Mutating a minibinder against a Phytoplasma DUF2963 protein

The target is a DUF2963 domain-containing protein from Phytoplasma, possibly just one domain of it: MKTIIEKFINNGRKKFIGEYDKETETAIKQIHYQPDGTSIKCVYEYDKNNKKPFKKTYYRSDEKILKSVYEYDKATGKLVKYTYYQFDGKTINFVTEYNKNTGNKVKKTHYQSDGKTIRKITEY

The starting design is a 72-residue minibinder: RVEIGDGDDTFIFRFEDDDDASNEEEIEVLKDLMERLEEEMQQEEDEDEREFMQEFYQDLRDALDTLEEQEA

Computed backbone of the complex, before any changes:
Amino acid sequence: MKTIIEKFINNGRKKFIGEYDKETETAIKQIHYQPDGTSIKCVYEYDKNNKKPFKKTYYRSDEKILKSVYEYDKATGKLVKYTYYQFDGKTINFVTEYNKNTGNKVKKTHYQSDGKTIRKITEY
Amino acid sequence: RVEIGDGDDTFIFRFEDDDDASNEEEIEVLKDLMERLEEEMQQEEDEDEREFMQEFYQDLRDALDTLEEQEA
């Protein structure tokens, strides 16, 4: 069963809704809202079995236009991939990759405006 | 359902099997969330996203402080 945590501001507008798994004592999902209380600002997702984050998604505005996505290694809980999108929320701007054990940057790939042609690679 | 706050922000806890959460259960949830955020904020890529996590951490800290004062 899950425990729901809600945070409200300004006459009951939603600011945050969190799901918590009582049996494993871990957060599972958090939804944070834009100031309008209906549009999603970001979503955090956790693995209930190991209590580590596995994904975070940010949006640019109230229309679910993607801004960025964090992806984590479920075993270590360390960030392994960060994807940043162009303003259309569909075309990749750049991707940063990390070592799952150290958390250090390994490679950052910048793309041309088509989101497919590599413009630049930085290796660390 | 327990409301925590001073009028601008309110945390509400709901348990699917139980209408009421104990203060101890709420404190455990808040502490768990704060501990996770401390680790996650160190891994941020974007300054605005990091600042957002810091604001959320402070909101949890304020709620925790309120619950601990209610136990006194």
């Amino acid at each position: 069963m899950k425990t729901i945590i809600e945070k409200f501001i300004n006459n009951g507008r939603k600011k945050f809704i969190g799901e918590y798994d009582k049996e494993t004592e871990t957060a599972i999902k958090q939804i944070h809202y834009q100031p309008d209380g209906t549009s999603i600002k970001c979503v955090y997702e956790y693995d209930k079995n190991n209590k580590k984050p596995f994904k975070k998604t940010y949006y640019r505005s109230d229309e679910k236009i993607l801004k960025s996505v964090y992806e984590y290694d479920k075993a270590t809980g360390k960030l392994v991939k960060y994807t940043y999108y162009q303003f259309d929320g569909k075309t990749i701007n750049f991707v940063t990759e990390y070592n799952k054990n150290t958390g250090n940057k390994v490679k950052k790939t910048h793309y041309q405006s088509d989101g497919k042609t590599i413009r630049k690679i930085t290796e660390y | 359902r327990v409301e925590i706050g001073d009028g601008d922000d309110t945390f509400i806890f709901r348990f699917e099997d139980d209408d009421d959460a104990s203060n101890e259960e709420e404190i455990e949830v808040l502490k768990d969330l704060m501990e996770r955020l401390e680790e996650e904020m160190q891994q941020e890529e974007d300054e605005d996203e990091r600042e957002f996590m810091q604001e959320f951490y402070q909101d949890l800290r304020d709620a925790l402080d309120t619950l601990e004062e209610q136990e006194a």

Structures and binding outcomes here are all computed predictions, not experimental measurements.

The binder's second strand pairs, backbone to backbone, with target Ile4, Glu6 and Phe8. Its first helix runs past target Tyr20, Thr26 and Tyr46, and its second lies against target Phe16, His32 and Tyr58. Each mutant is built on the incumbent, the best design so far, and compared with it. Mutated residues are always the binder's, and the partners they touch are the target's.

What do T10E, F56Y and D59Y do together? Thr10 pairs with the Phe8 backbone. In the second helix, Phe56 rests on Phe16, Gln30 and His32, and Asp59 forms salt bridges with Lys7 and Lys15.

Result: Predicted affinity is far lower, and the incumbent stays. The mutant cannot be placed reliably, so its contacts are unknown. Removing a negative charge beside two lysines is one possible cause.

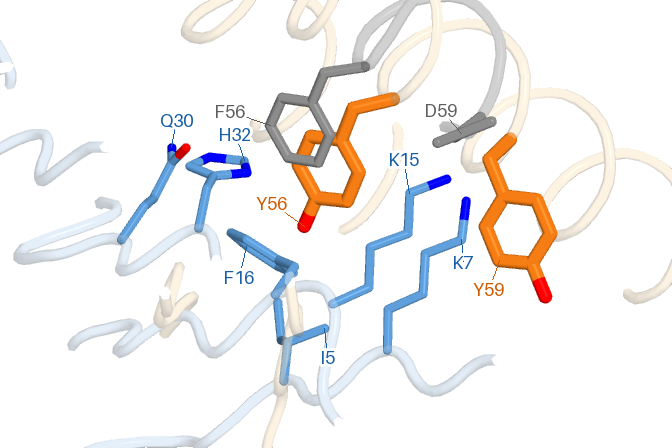
D59Y and F56Y, laid onto the earlier pose near target Lys7, Lys15, Phe16 and His32, with old side chains gray, new ones orange and target residues blue. These views use one predicted model apiece and draw its polar contacts as dashes; the text goes by what most predictions agree on, which may be fewer bonds.

How does M53Y fare with D59I? Met53, in the second helix, only grazes Tyr44, Lys56 and Tyr58, while Asp59 holds its two lysines.

Result: This is expected to be a much weaker binder and is dropped. Again no trustworthy pose emerges. Both mutants so far remove Asp59, which casts suspicion on that loss without isolating it.

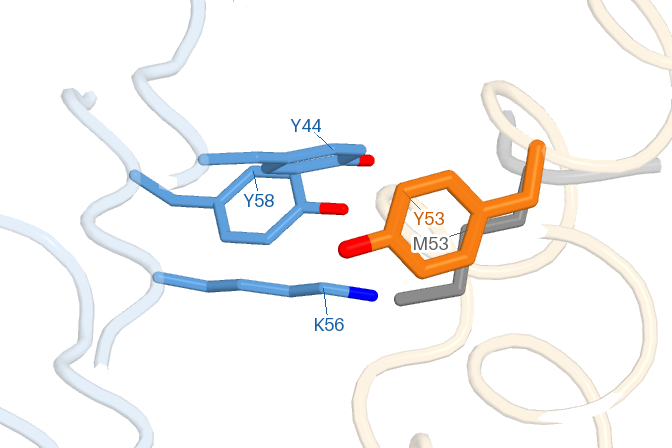
M53Y, laid onto the earlier pose beside target Tyr44, Lys56 and Tyr58.

What if the first helix takes D32N and R36Q? Asp32 leans on Tyr20. Arg36 lies against Thr26, Tyr46 and Lys51, hydrogen-bonding to Thr26 and the Lys51 backbone.

Result: The pair is predicted to boost binding and becomes the incumbent. Asn32 adds a hydrogen bond to Tyr20, while Gln36 keeps arginine's bonds and adds one to the Ala27 backbone. Neutral amides may suit this polar patch, with glutamine also removing a positive charge near Lys51.

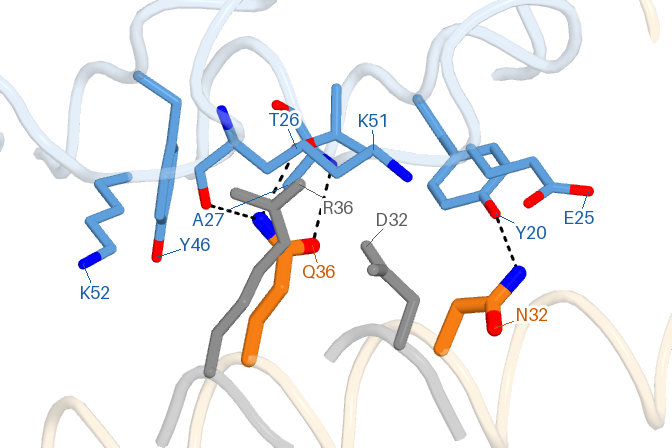
R36Q and D32N near target Tyr20, Thr26, Ala27 and Lys51.

What does M53W do alone? Met53 now sits against Tyr44.

Result: It is computed to be unfavorable, so methionine stays. Trp53 touches and hydrogen-bonds to Tyr44, but binder Glu45 loses hold of target Tyr70. The large ring may be nudging its neighbors out of place.

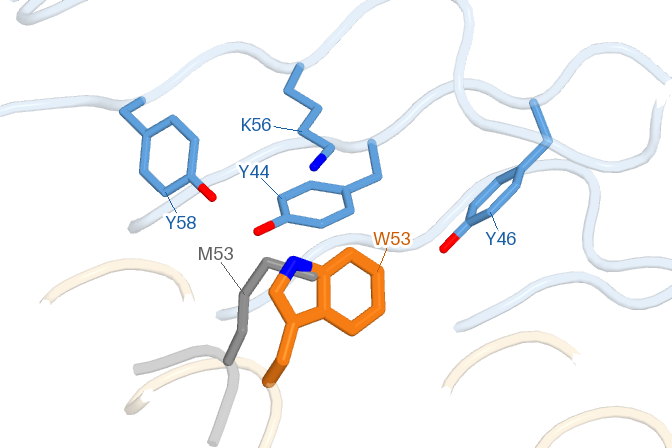
M53W beside target Tyr44, Tyr46, Lys56 and Tyr58.

How does the first helix respond to E40I? Glu40 lies against Pro53, hydrogen-bonds to Tyr46 and forms a salt bridge with Lys56.

Result: Predicted affinity is higher, and Ile40 is carried forward. It nestles among Tyr44, Tyr46, Pro53 and Tyr72. Covering these rings with a hydrophobic side chain probably outweighs the lost polar bonds, since a charge is costly to strip of water.

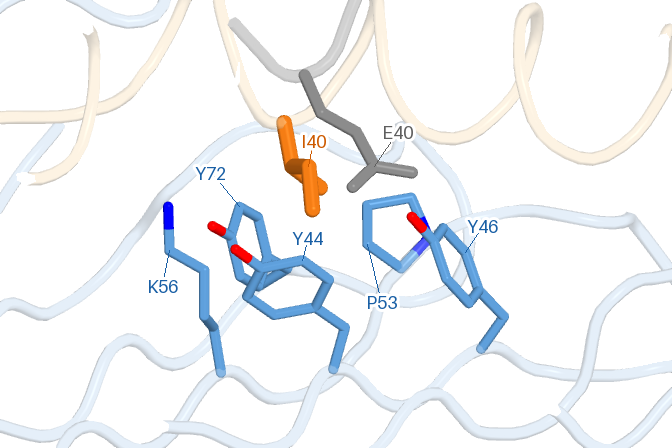
E40I among target Tyr44, Tyr46, Pro53 and Tyr72.

What comes of D8N, N32A and E39K? Asp8, in a loop, pairs with the Asn10 backbone. Asn32 hydrogen-bonds to Tyr20 and Lys51, and Glu39 forms a salt bridge with Lys52.

Result: The trio is predicted to diminish binding and is set aside. Asn8 extends its backbone pairing to Asn11, but Ala32 merely touches Tyr20 and Lys39 finds no lasting partner. The lost hydrogen bonds and the reversed charge near Lys52 could both contribute.

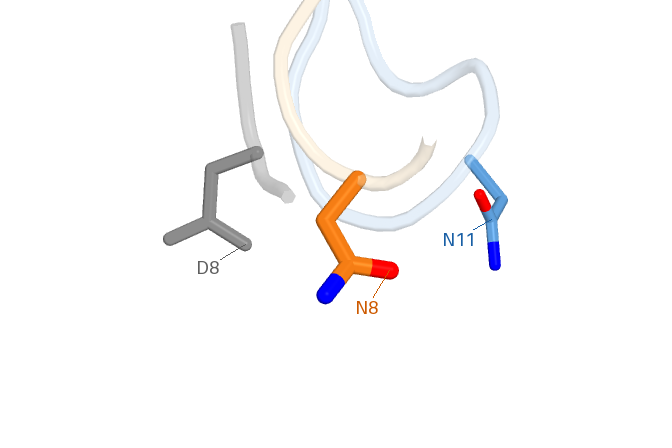
D8N near target Asn11, with the old binder laid onto the new pose.

What about E45V with M53V? Glu45, in the loop between the helices, reaches Tyr70, Tyr82 and Tyr98 and forms a salt bridge with Lys105. Met53 touches Tyr44.

Result: Predicted affinity is much lower, leaving the incumbent in place. Val45 makes no stable contact, and Val53 hardly reaches Tyr44. Valine may be too short at either site, and its branched shape is poorly suited to a helix.

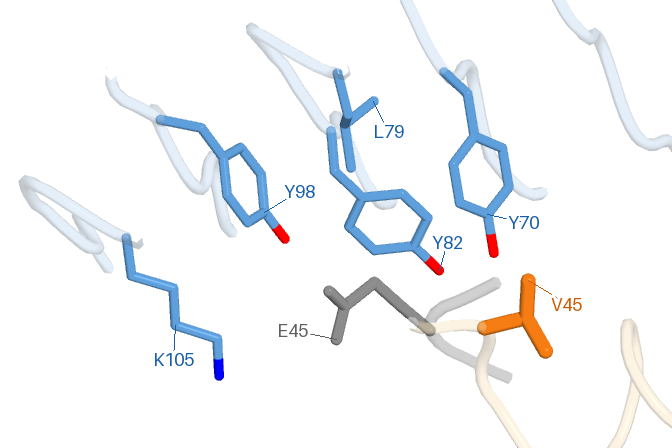
E45V near target Tyr70, Tyr82, Tyr98 and Lys105.

What happens with T10V, F15N and Q42A? On the binder's second strand, Thr10 pairs with Phe8 and Phe15 rests on Thr3. Gln42 has no regular partner.

Result: The mutant is expected to be a stronger binder, and all three mutations are kept. Asn15 hydrogen-bonds to Thr3 and Lys22, Val10 preserves the backbone pairing, and Ala42 stays off the target. The new bonds may help, as may valine's preference for strands and alanine's for helices.

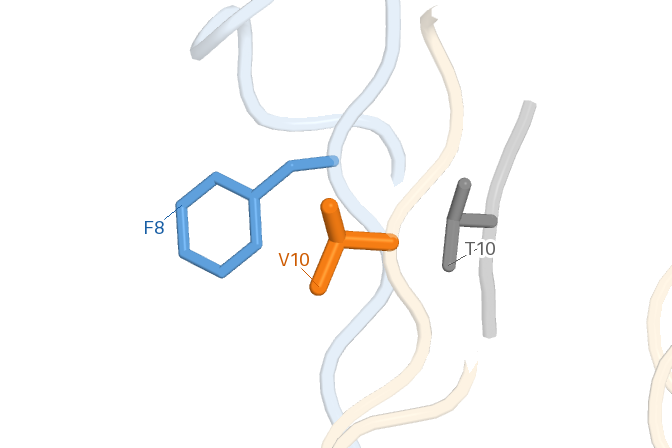
T10V beside target Phe8.

How do F11N, D59N and L60M fare? Phe11, on the pairing strand, covers Ile5, Lys7 and Phe16. Asp59 touches Phe16 and bridges to Lys7 and Lys15, while Leu60 has no consistent contact.

Result: The set is computed to be strongly unfavorable and is dropped. The binder shifts, Asn11 and Asn59 only brush the target, and Met60 finds no partner. Binder Val10 also unpairs from target Phe8. Losing hydrophobic cover and salt bridges together likely loosens this end of the interface.

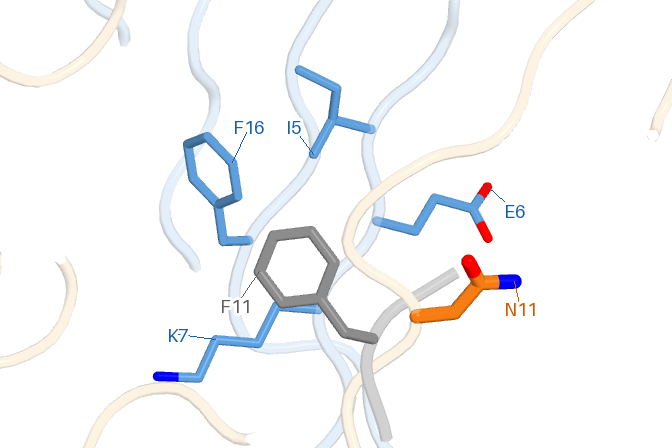
F11N near target Ile5, Glu6, Lys7 and Phe16.

What follows from E16A and Q36Y? Glu16, just past the strand, pairs with the Lys2 backbone. Gln36 hydrogen-bonds to Thr26 and the backbones of Ala27 and Lys51.

Result: These are predicted to diminish binding sharply, and neither is kept. Ala16 lets go of Lys2. Tyr36 lies against Tyr46, Lys51 and Lys52 and keeps the Lys51 bond, but gives up Thr26 and Ala27. Either lost anchor could be responsible.

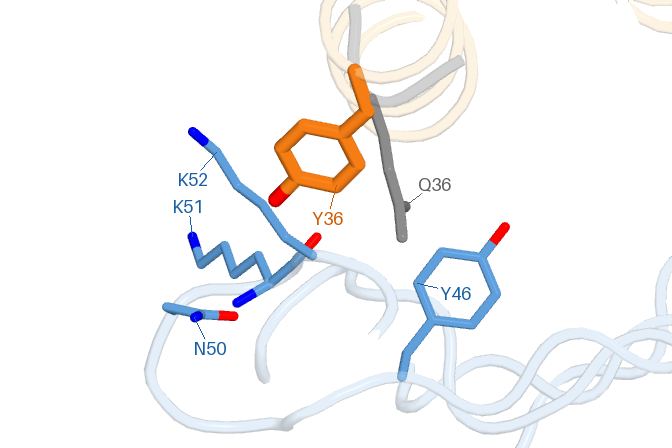
Q36Y near target Tyr46, Lys51 and Lys52, with the old binder laid onto the new pose.

What do E16D and F56Y do? Glu16 holds Lys2, and Phe56 sits on Phe16, Gln30 and His32.

Result: Predicted affinity is essentially unchanged, so the incumbent remains. Asp16 keeps the Lys2 pairing and touches Met1, and Tyr56 keeps phenylalanine's partners. This hints that F56Y was not the main trouble in the first mutant.

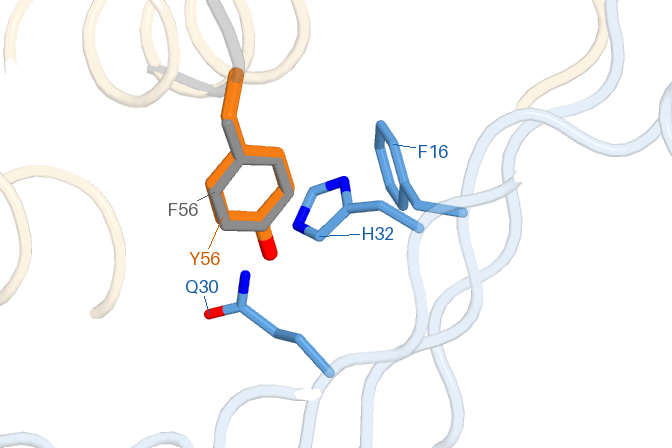
F56Y against target Phe16, Gln30 and His32.

What if D9N joins E44T? Asp9, on the strand, touches Ile9 and forms a salt bridge with Lys7. Glu44, in the loop between the helices, forms one with Lys56.

Result: A weaker binder is expected, and both acids stay. Asn9 only skims Lys7, Phe8 and Ile9, and Thr44 has no lasting contact. Neutral side chains probably hold these lysines less well.

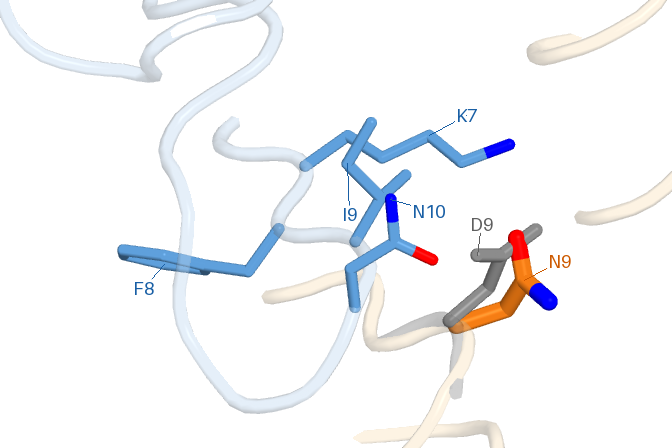
D9N near target Lys7, Phe8, Ile9 and Asn10.

How does E49F play out in the second helix? Glu49 hydrogen-bonds to Tyr44 and Tyr58 and forms a salt bridge with Lys56.

Result: Predicted affinity is lower, so glutamate is retained. Phe49 lies against Tyr44, Pro53 and Lys56 but cannot make those polar bonds. This site seems to need a partner for the tyrosine hydroxyls and the lysine's charge.

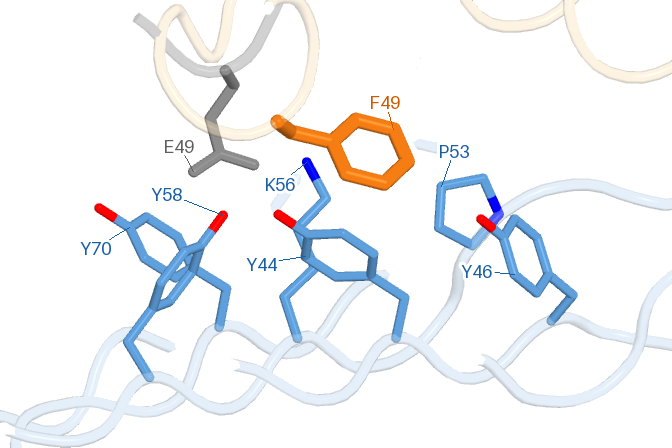
E49F among target Tyr44, Pro53, Lys56 and Tyr58.

What about E16R with I40D? Glu16 pairs with Lys2, and Ile40 rests on Tyr46, Lys52 and Pro53.

Result: The combination is computed to be unfavorable and is discarded. Arg16 loses Lys2, perhaps through charge repulsion. Asp40 hydrogen-bonds to Tyr46 and touches Pro53, but likely covers this hydrophobic spot poorly, as the original glutamate seemed to.

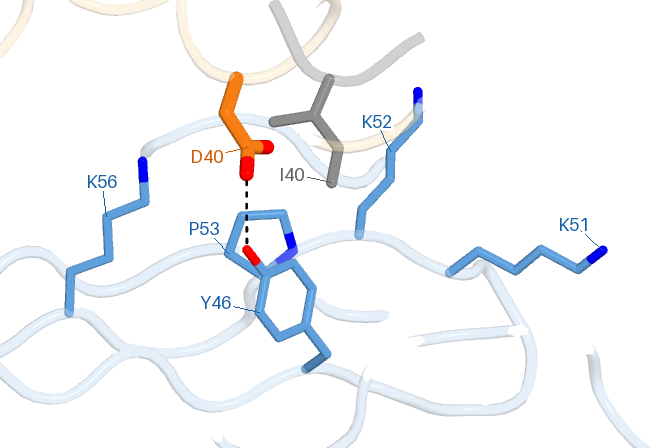
I40D near target Tyr46, Lys52 and Pro53.

What does M53L do? Met53 still leans on Tyr44.

Result: The mutation is computed to be about neutral and is not adopted. Leu53 makes the same contact, suggesting that a medium-sized hydrophobic side chain is enough.

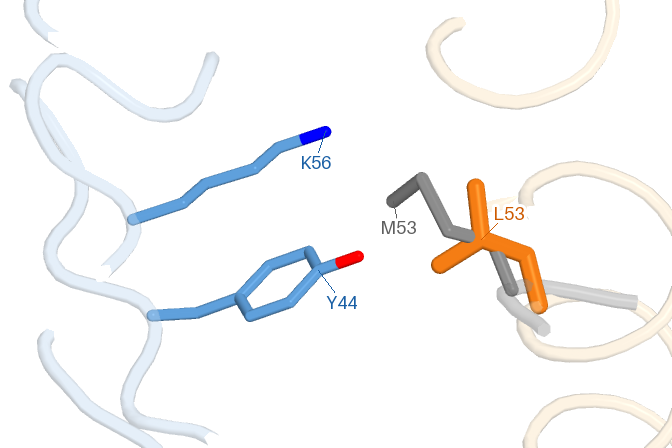
M53L beside target Tyr44 and Lys56.

What comes of F11M and Q43E? Phe11 covers Ile5, Lys7 and Phe16, and Gln43, late in the first helix, hydrogen-bonds to Lys52.

Result: Together they are predicted to boost binding, giving a new incumbent. Glu43 turns the hydrogen bond into a salt bridge, while Met11 keeps Ile5 and Lys7 but not Phe16. The added charge pair is a plausible reason, though neither mutation is tested alone.

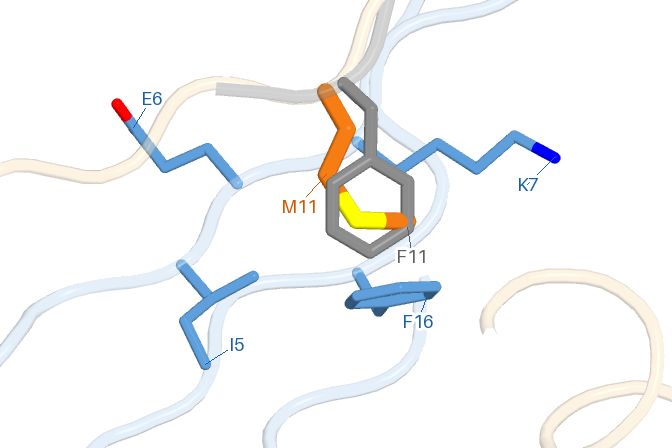
F11M near target Ile5, Lys7 and Phe16.

How does D8G fare with F56Y? Asp8 now only brushes Phe8, Ile9 and Asn10, and Phe56 sits on Phe16, Gln30 and His32.

Result: Predicted affinity is about the same, and the incumbent stands. Gly8 pairs with the Asn10 backbone and Tyr56 adds a hydrogen bond to Gln30. The contacts do not explain why these extra bonds bring no gain.

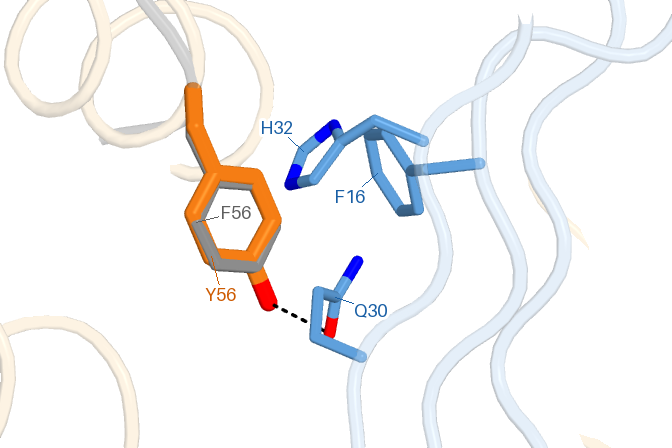
F56Y beside target Phe16, Gln30 and His32.

The best design overall carries T10V, F11M, F15N, D32N, R36Q, E40I, Q42A and Q43E. It has a confidently modelled interface and is expected to be a far stronger binder than the start: RVEIGDGDDVMIFRNEDDDDASNEEEIEVLKNLMEQLEEIMAEEEDEDEREFMQEFYQDLRDALDTLEEQEA

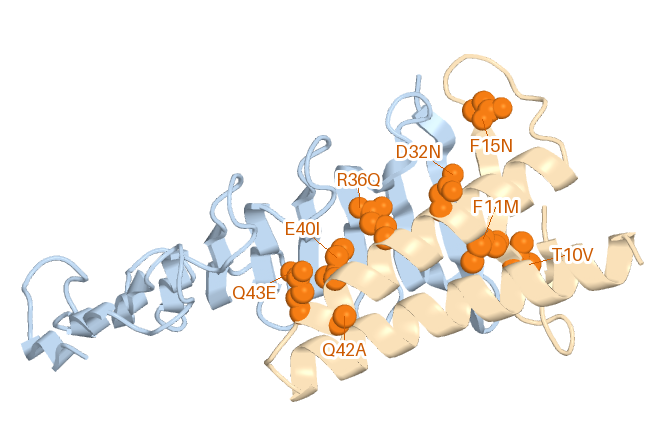
The final complex, with the target pale blue, the binder pale orange and side chains that differ from the start as orange spheres.

The predictions favor a binder that pairs a strand with target Lys2 through Phe8 and sets two helices on the neighboring surface. They favor hydrophobic side chains at binder position 11 over target Ile5, at 40 against target Tyr46 and Pro53, and at 53 on target Tyr44, where methionine or leucine serves. Aromatic rings at binder 52 and 56 cover the area around target His32. Amides at binder 15, 32 and 36 supply hydrogen bonds, and acids at binder 9, 16, 43, 44, 49 and 59 face the target's many lysines.

The predictions disfavor tryptophan at binder 53, phenylalanine at 49 and an acid at 40. Mutants that remove or reverse a negative charge facing a lysine usually fare worse, and all those replacing binder Asp59 fare much worse, although most of this evidence comes from combined mutations.